Engineer: The target is a HIT domain-containing protein from Gammaproteobacteria: MSFQVHPQLVADSIQLGQFELCELLLINDSQYPWFVLVPRRPDIEEIYQLSDTDQKLLWSESASLSSSLVDIFNGDKLNIAAIGNLVPQLHVHHVVRFKHDPCWPAPIWGKLPMVKYEVEQIEALKRKIVQKLPKLTPSA

The starting design is a 68-residue minibinder: GSEEEEKAAKFKKALKAILKSKKAKEYQKLRAEGYLSKDPVEAFKKLKEAGDISGKTNKSYADILKEV

Co-folded model of the target and the binder:
């Protein structure tokens, strides 16, 4: 009945804060700027299961996040995907891609092991994200 | 674990060697600066700049070590 972020997502990420609908996660892989939106609704695995209102909110929050990521990182492309084969809870990846990143032009999923951020890097990134995303309510 | 910590230390040592190298090209030094940065936004910007100059993909630890 109550919503929680799937334990595997918690293990792989740093929680940055919440938008109106979604939790915002930073995937702890310093090779790419990699963010995930998780709609805070219980028992949702696929986008079509959200109400019409929540589908519009998800898209709006994704678009707002995407615009900010372009401004912050100045990447070459954004890759957006919902891939629920291992973690069935609906979560929407937003990955800033660079033409020279380690996996270009392939999708990043399943290619390289994660390389964790250092703690100091996480703190710096959190500060920038909070500054650049005014609709985000930051996590403590 | 300790194996991952040892890999990270070797990588950082190689990056610092690149910064001191007379043979290293500008893009290699920019990339090394990016990987050593404690500010990830700065890191990604330097990595992009290095790639734009070189036209080369940022590669694995092993590939970077070959460039020293």
């Amino acid at each position: 009945m109550s919503f929680q972020v799937h334990p595997q997502l918690v293990a792989d990420s740093i929680q940055l804060g919440q938008f109106e609908l979604c939790e915002l996660l930073l995937i702890n892989d310093s090779q790419y700027p990699w963010f995930v939106l998780v709609p805070r609704r219980p028992d949702i695995e696929e986008i079509y299961q959200l109400s019409d209102t929540d589908q519009k909110l998800l898209w709006s929050e994704s678009a707002s996040l995407s615009s900010s990521l372009v401004d912050i990182f100045n990447g070459d492309k954004l890759n957006i995907a919902a891939i629920g084969n291992l973690v069935p809870q609906l979560h929407v990846h937003h990955v800033v891609r660079f033409k020279h990143d380690p996996c270009w032009p392939a999708p990043i999923w399943g290619k390289l092991p994660m390389v964790k951020y250092e703690v100091e890097q996480i703190e710096a990134l959190k500060r920038k994200i909070v500054q650049k995303l005014p609709k985000l309510t930051p996590s403590a | 674990g300790s194996e991952e910590e040892e890999k990270a230390a070797k990588f950082k040592k190689a990056l610092k060697a690149i910064l001191k190298s007379k043979k290293a090209k500008e893009y290699q030094k920019l990339r090394a600066e990016g990987y050593l940065s404690k500010d990830p936004v700065e890191a990604f910007k330097k990595l992009k700049e290095a790639g734009d100059i070189s036209g080369k993909t940022n590669k694995s630890y092993a590939d970077i070590l070959k460039e020293v």

Where do they meet?

Analyst: The site spans a hydrophobic patch around the target's Y32, P33, F73 and F98, an acidic stretch at E118 and E120, and the loop bearing H100. All structures and binding effects here are model predictions, not experimental findings.

Engineer: Round one is N58L. The binder's N58 rests against the target's H100 and hydrogen-bonds to its backbone through both main chain and side chain.

Analyst: That is expected to hurt, and the model finds no reliable pose. Leucine lacks the hydrogen-bonding amide and may suit the loop's shape poorly.

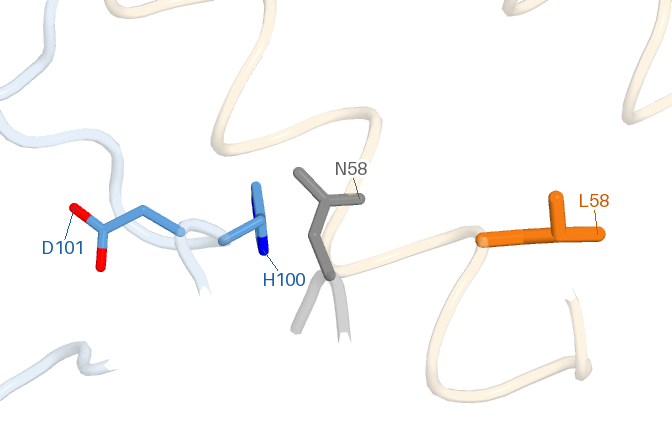
N58L near the target's H100 and D101, with the old side chain gray, the new one orange and target residues blue. Dashes in these pictures mark polar contacts in a single prediction; the discussion ignores those that don't recur across predictions.

Engineer: What about N58D, keeping the size of the residue against H100?

Analyst: It is predicted to weaken binding, with no settled placement. A negative charge may be unwelcome near the target's D101.

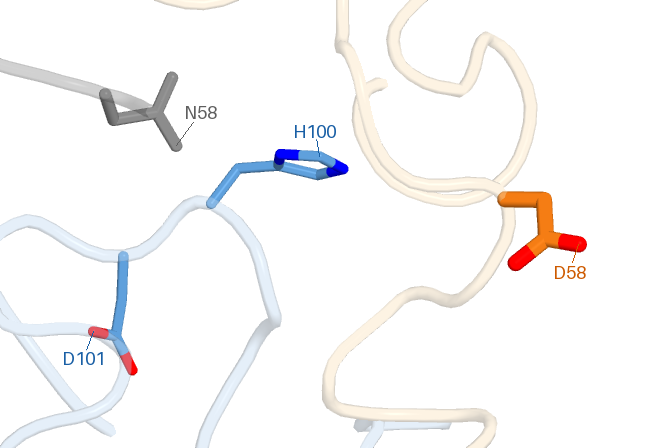
N58D with the target's H100 and D101.

Engineer: Next is K48R/T57I. K48 forms a salt bridge with the target's D76 and lies against F98, while T57 touches P102.

Analyst: The pair is less likely to bind, by the model, and its pose is uncertain. Either larger side chain might crowd the interface.

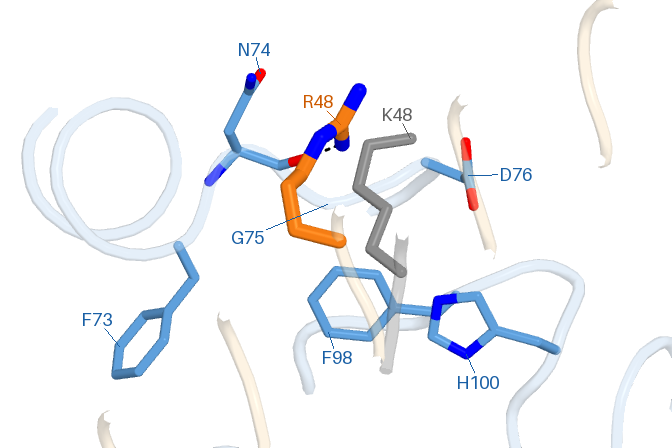
K48R with the target's D76 and F98.

Engineer: And F44Y/T57S? F44 nestles among the target's Q31, Y32, P33, F73 and F98, and T57 meets P102.

Analyst: This is expected to be a weaker binder, without a dependable pose. Burying tyrosine's hydroxyl could be costly, but so could losing threonine's methyl.

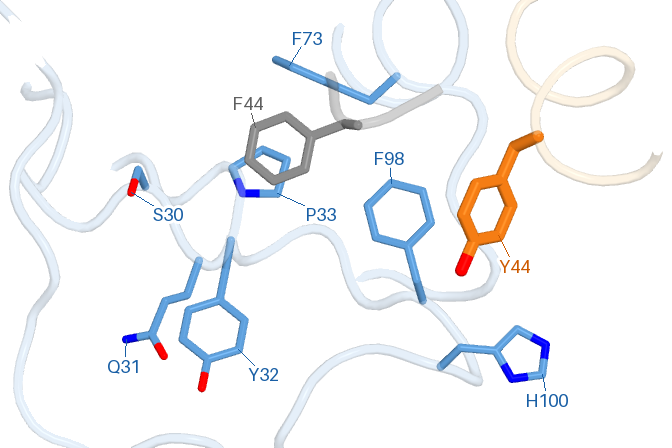
F44Y with the target's Y32, P33, F73 and F98.

Engineer: K38E reverses a loop lysine that lies along the target's E120 and forms a salt bridge with it.

Analyst: The reversal is expected to hurt, leaving the docking unresolved. It probably trades attraction for repulsion.

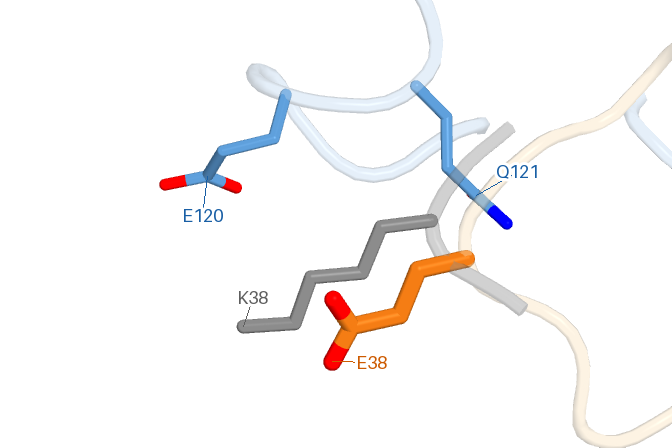
K38E with the target's E120 and Q121.

Engineer: How about K12E, where the first helix makes a salt bridge with the target's E118?

Analyst: It is predicted to bind more weakly, with no convincing pose. Two acids would face each other, a plausible cause.

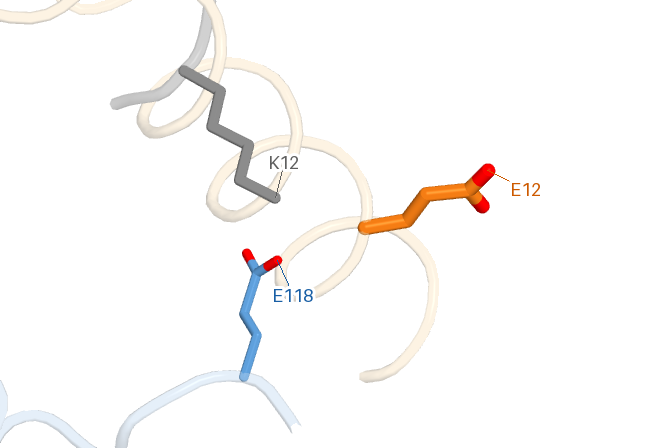
K12E with the target's E118.

Engineer: K38Q gives E120's partner a neutral side chain.

Analyst: That is predicted to weaken binding, and the placement is unreliable. With glutamate also unfavorable, the positive charge itself seems to matter.

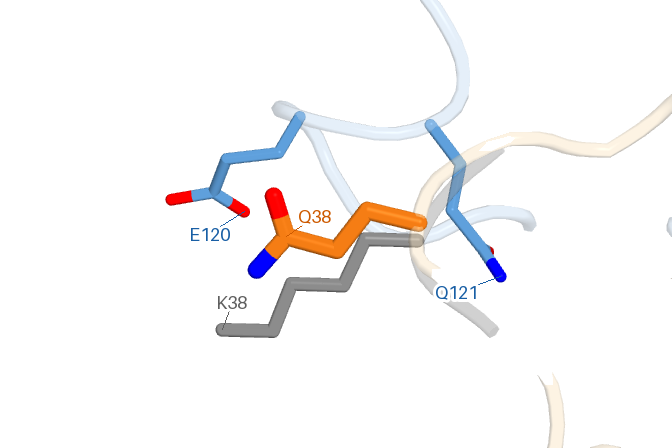
K38Q with the target's E120 and Q121.

Engineer: K45M changes a third-helix lysine that only grazes the target's I72.

Analyst: By the model it is less likely to bind, and no clear pose emerges. So light a contact does not explain this.

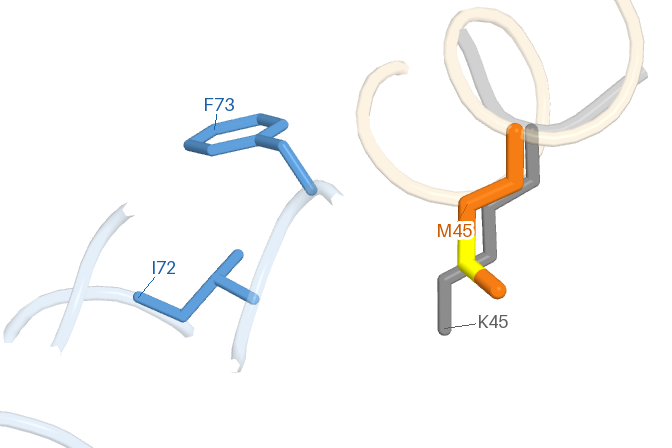
K45M with the target's I72 and F73.

Engineer: What of K56N? K56 hydrogen-bonds to the target's H100 through its own backbone.

Analyst: It is expected to hurt, with the docking in doubt. Asparagine could make the same bond, so the cause may be loop shape or lost charge.

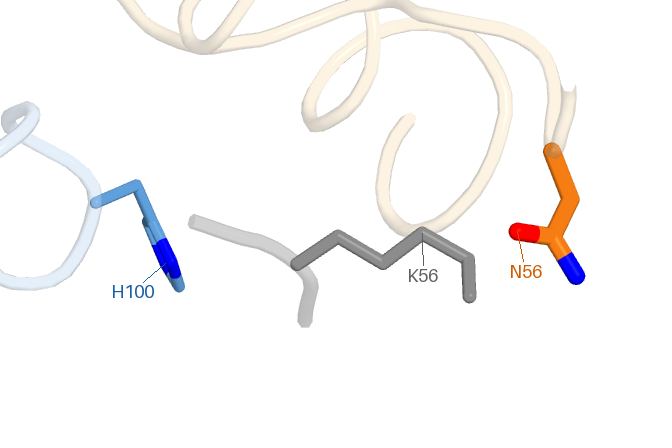
K56N with the target's H100.

Engineer: F44D/K48A replaces both the ring in the hydrophobic patch and the lysine paired with D76.

Analyst: The result is expected to be a weaker binder, lacking a trustworthy pose. Burying an acid and removing a salt bridge could each contribute.

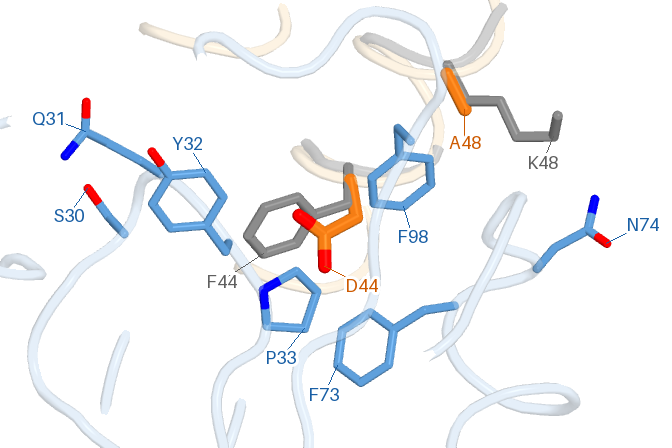
F44D/K48A with the target's Y32, P33, F73 and F98.

Engineer: Then comes N58G/K59Y. N58 holds the target's H100, while K59 has no lasting target contact.

Analyst: This is predicted to strengthen binding, and it becomes the incumbent. G58 makes backbone-to-backbone hydrogen bonds with the target's K99 and D101, while Y59 takes over the backbone pairing with H100 and leans against it. The binder's L47 now touches H100, and T57 touches K99 and W104, although G51 and K56 lose their bonds to H100. Glycine's flexibility may let the loop resettle, but neither substitution can be credited alone.

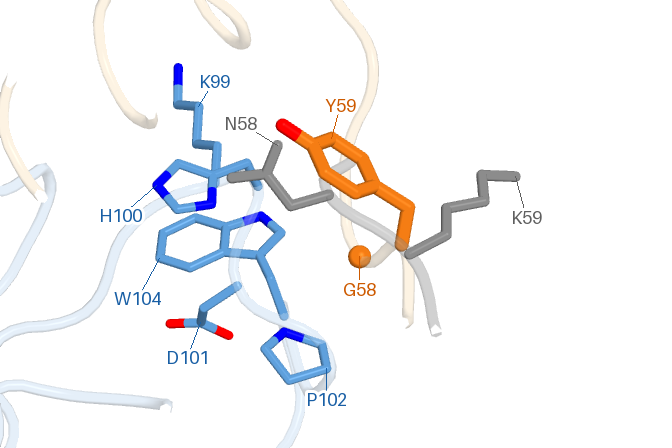
N58G/K59Y with the target's K99, H100, D101 and W104.

Engineer: On that incumbent, G58D changes the glycine bonded to the backbone of K99 and D101.

Analyst: It is predicted to bind far more weakly, with no credible pose. Aspartate is unfavorable here in both backgrounds, perhaps through repulsion from D101, and may also crowd the rearranged loop.

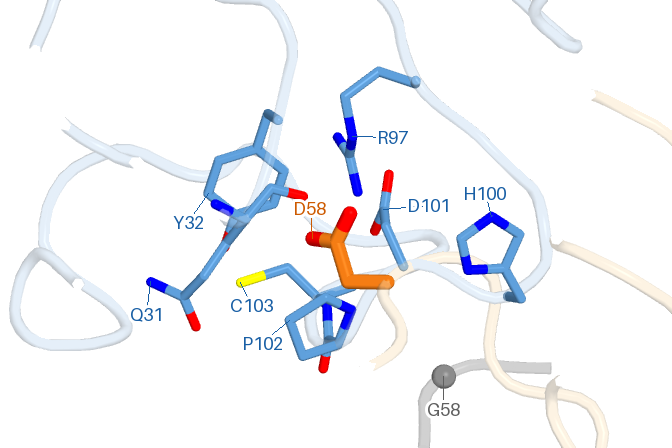
G58D with the target's H100, D101 and P102.

Engineer: Y59T replaces the tyrosine that leans on H100 and pairs with its backbone.

Analyst: That is expected to help, and it is carried forward. T59 keeps the backbone bond without the packing, suggesting that the ring is dispensable. The contacts do not explain the gain itself.

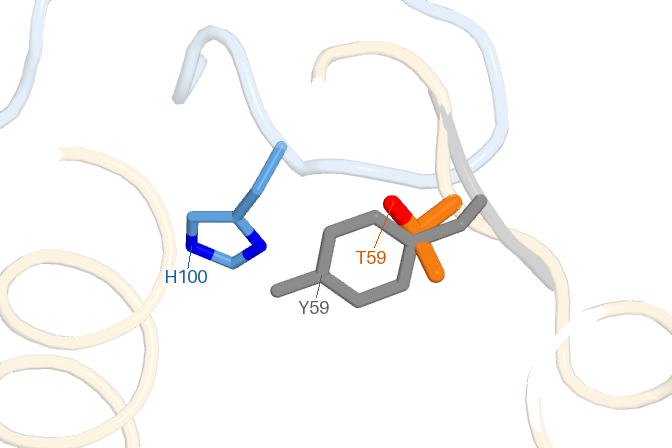
Y59T with the target's H100.

Engineer: What about S37H/K56T? S37's backbone bonds to the target's Q121, and K56 now only brushes K99 and H100.

Analyst: The pair is much less likely to bind, by the model, and has no settled pose. Histidine's bulk or threonine's branching might distort their loops, but the effects cannot be separated.

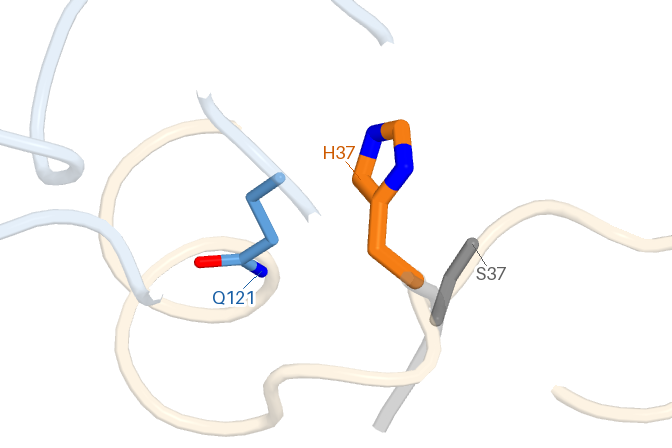
S37H with the target's Q121.

Engineer: K12R/S60K alters the partner of the target's E118 and a serine that skims P102.

Analyst: Together they are expected to hurt badly, leaving the placement uncertain. Arginine keeps the charge but changes its geometry, and lysine adds bulk near P102. Either could be responsible.

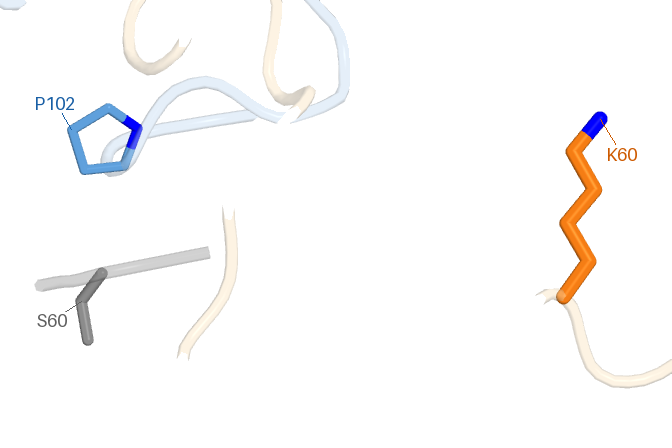
S60K with the target's P102.

Engineer: Y61R, in the fourth helix, replaces a tyrosine in faint contact with the target's S30, Q31 and V115.

Analyst: This variant is predicted to bind more tightly and becomes the incumbent. R61 settles against V115, perhaps because its long, flexible chain fits better than a rigid ring. No new salt bridge appears.

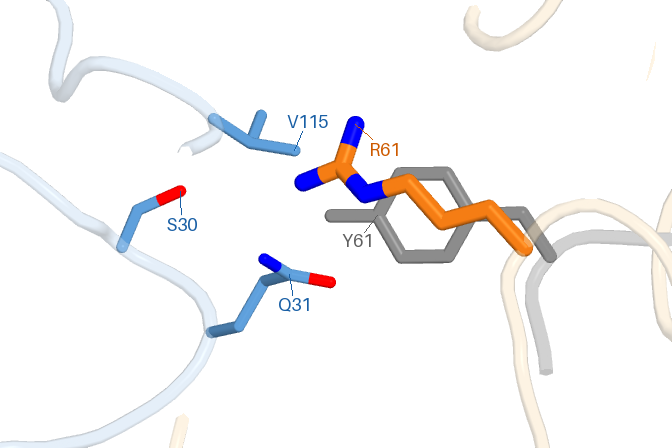
Y61R with the target's S30, Q31 and V115.

Engineer: And V41T? The valine sits against the target's I72, F73 and K128.

Analyst: It is expected to be a far weaker binder, with no reliable docking. Threonine has nearly the same shape, so a hydroxyl against nonpolar surface is the likely problem.

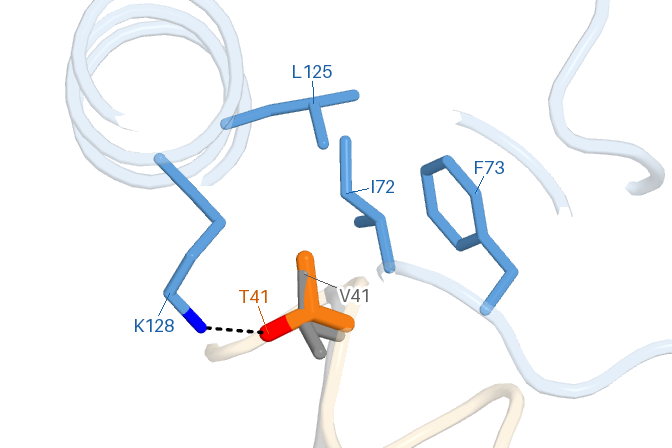
V41T with the target's I72, F73 and K128.

Engineer: P40K changes the proline tucked against the target's Y117, Q121 and L125.

Analyst: That is predicted to weaken binding greatly, and the pose is unresolved. A long, charged chain probably fits poorly there, and proline may also help shape the start of the third helix.

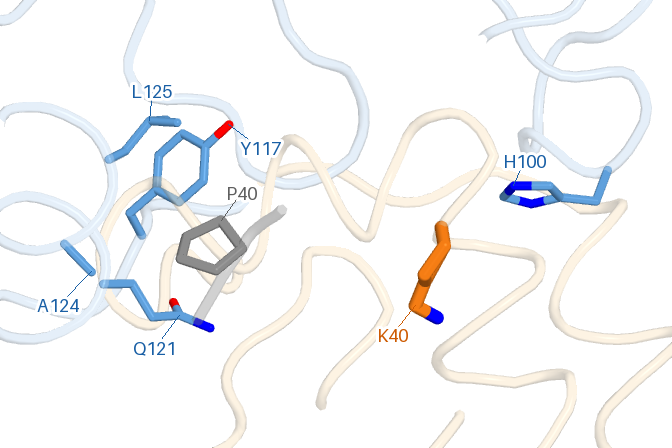
P40K with the target's Y117, Q121 and L125.

Engineer: How does E4K/F44L fare? E4 has no persistent target contact, and F44 fills the hydrophobic patch.

Analyst: It is predicted to bind more weakly, so the incumbent stays. K4 makes no steady contact either. L44 keeps the target's P33, F73 and F98 but loses Q31 and Y32. The binder's K48 gains a hydrogen bond to N74's backbone, while P40 loses L125, V41 loses I72 and T57 loses W104. Leucine probably underfills the patch, though E4K could contribute.

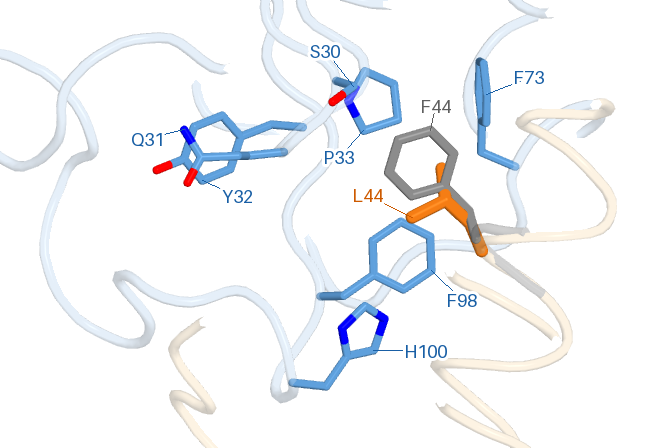
F44L with the target's Q31, Y32, P33, F73 and F98.

Engineer: Which design is best overall?

Analyst: The one carrying N58G/K59T/Y61R, which has a confidently modelled interface and is predicted to bind far more tightly than the start: GSEEEEKAAKFKKALKAILKSKKAKEYQKLRAEGYLSKDPVEAFKKLKEAGDISGKTGTSRADILKEV

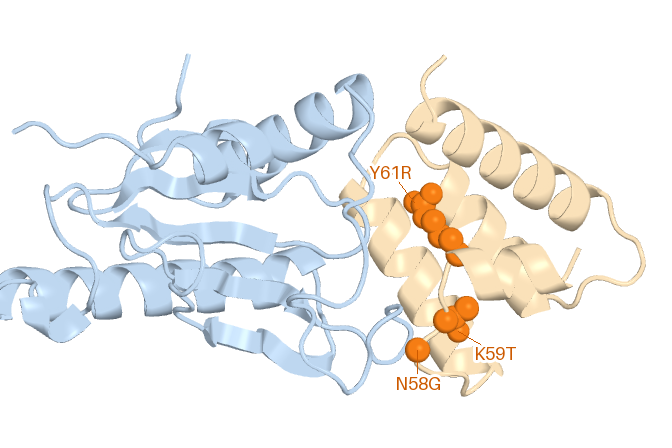
The final complex, with the target pale blue, the binder pale orange and side chains that differ from the start as orange spheres.

Engineer: So what does this target want from a binder?

Analyst: The predictions favor a snug nonpolar core, with the binder's P40 against the target's Y117 and L125, V41 against I72 and F73, and the F44 ring among Y32, P33 and F98. Around it, they favor lysines at binder positions 12, 38 and 48, facing the target's E118, E120 and D76. The evidence for F44 and K48 comes only from paired substitutions.

At the target's H100 loop, they favor backbone pairing through the binder's G58 and T59, flanked by L47 against H100 and T57 against K99 and W104, with R61 reaching V115. They argue against polar or charged groups in the core, losing the positive charge at 12 or 38, and leucine or aspartate at 58.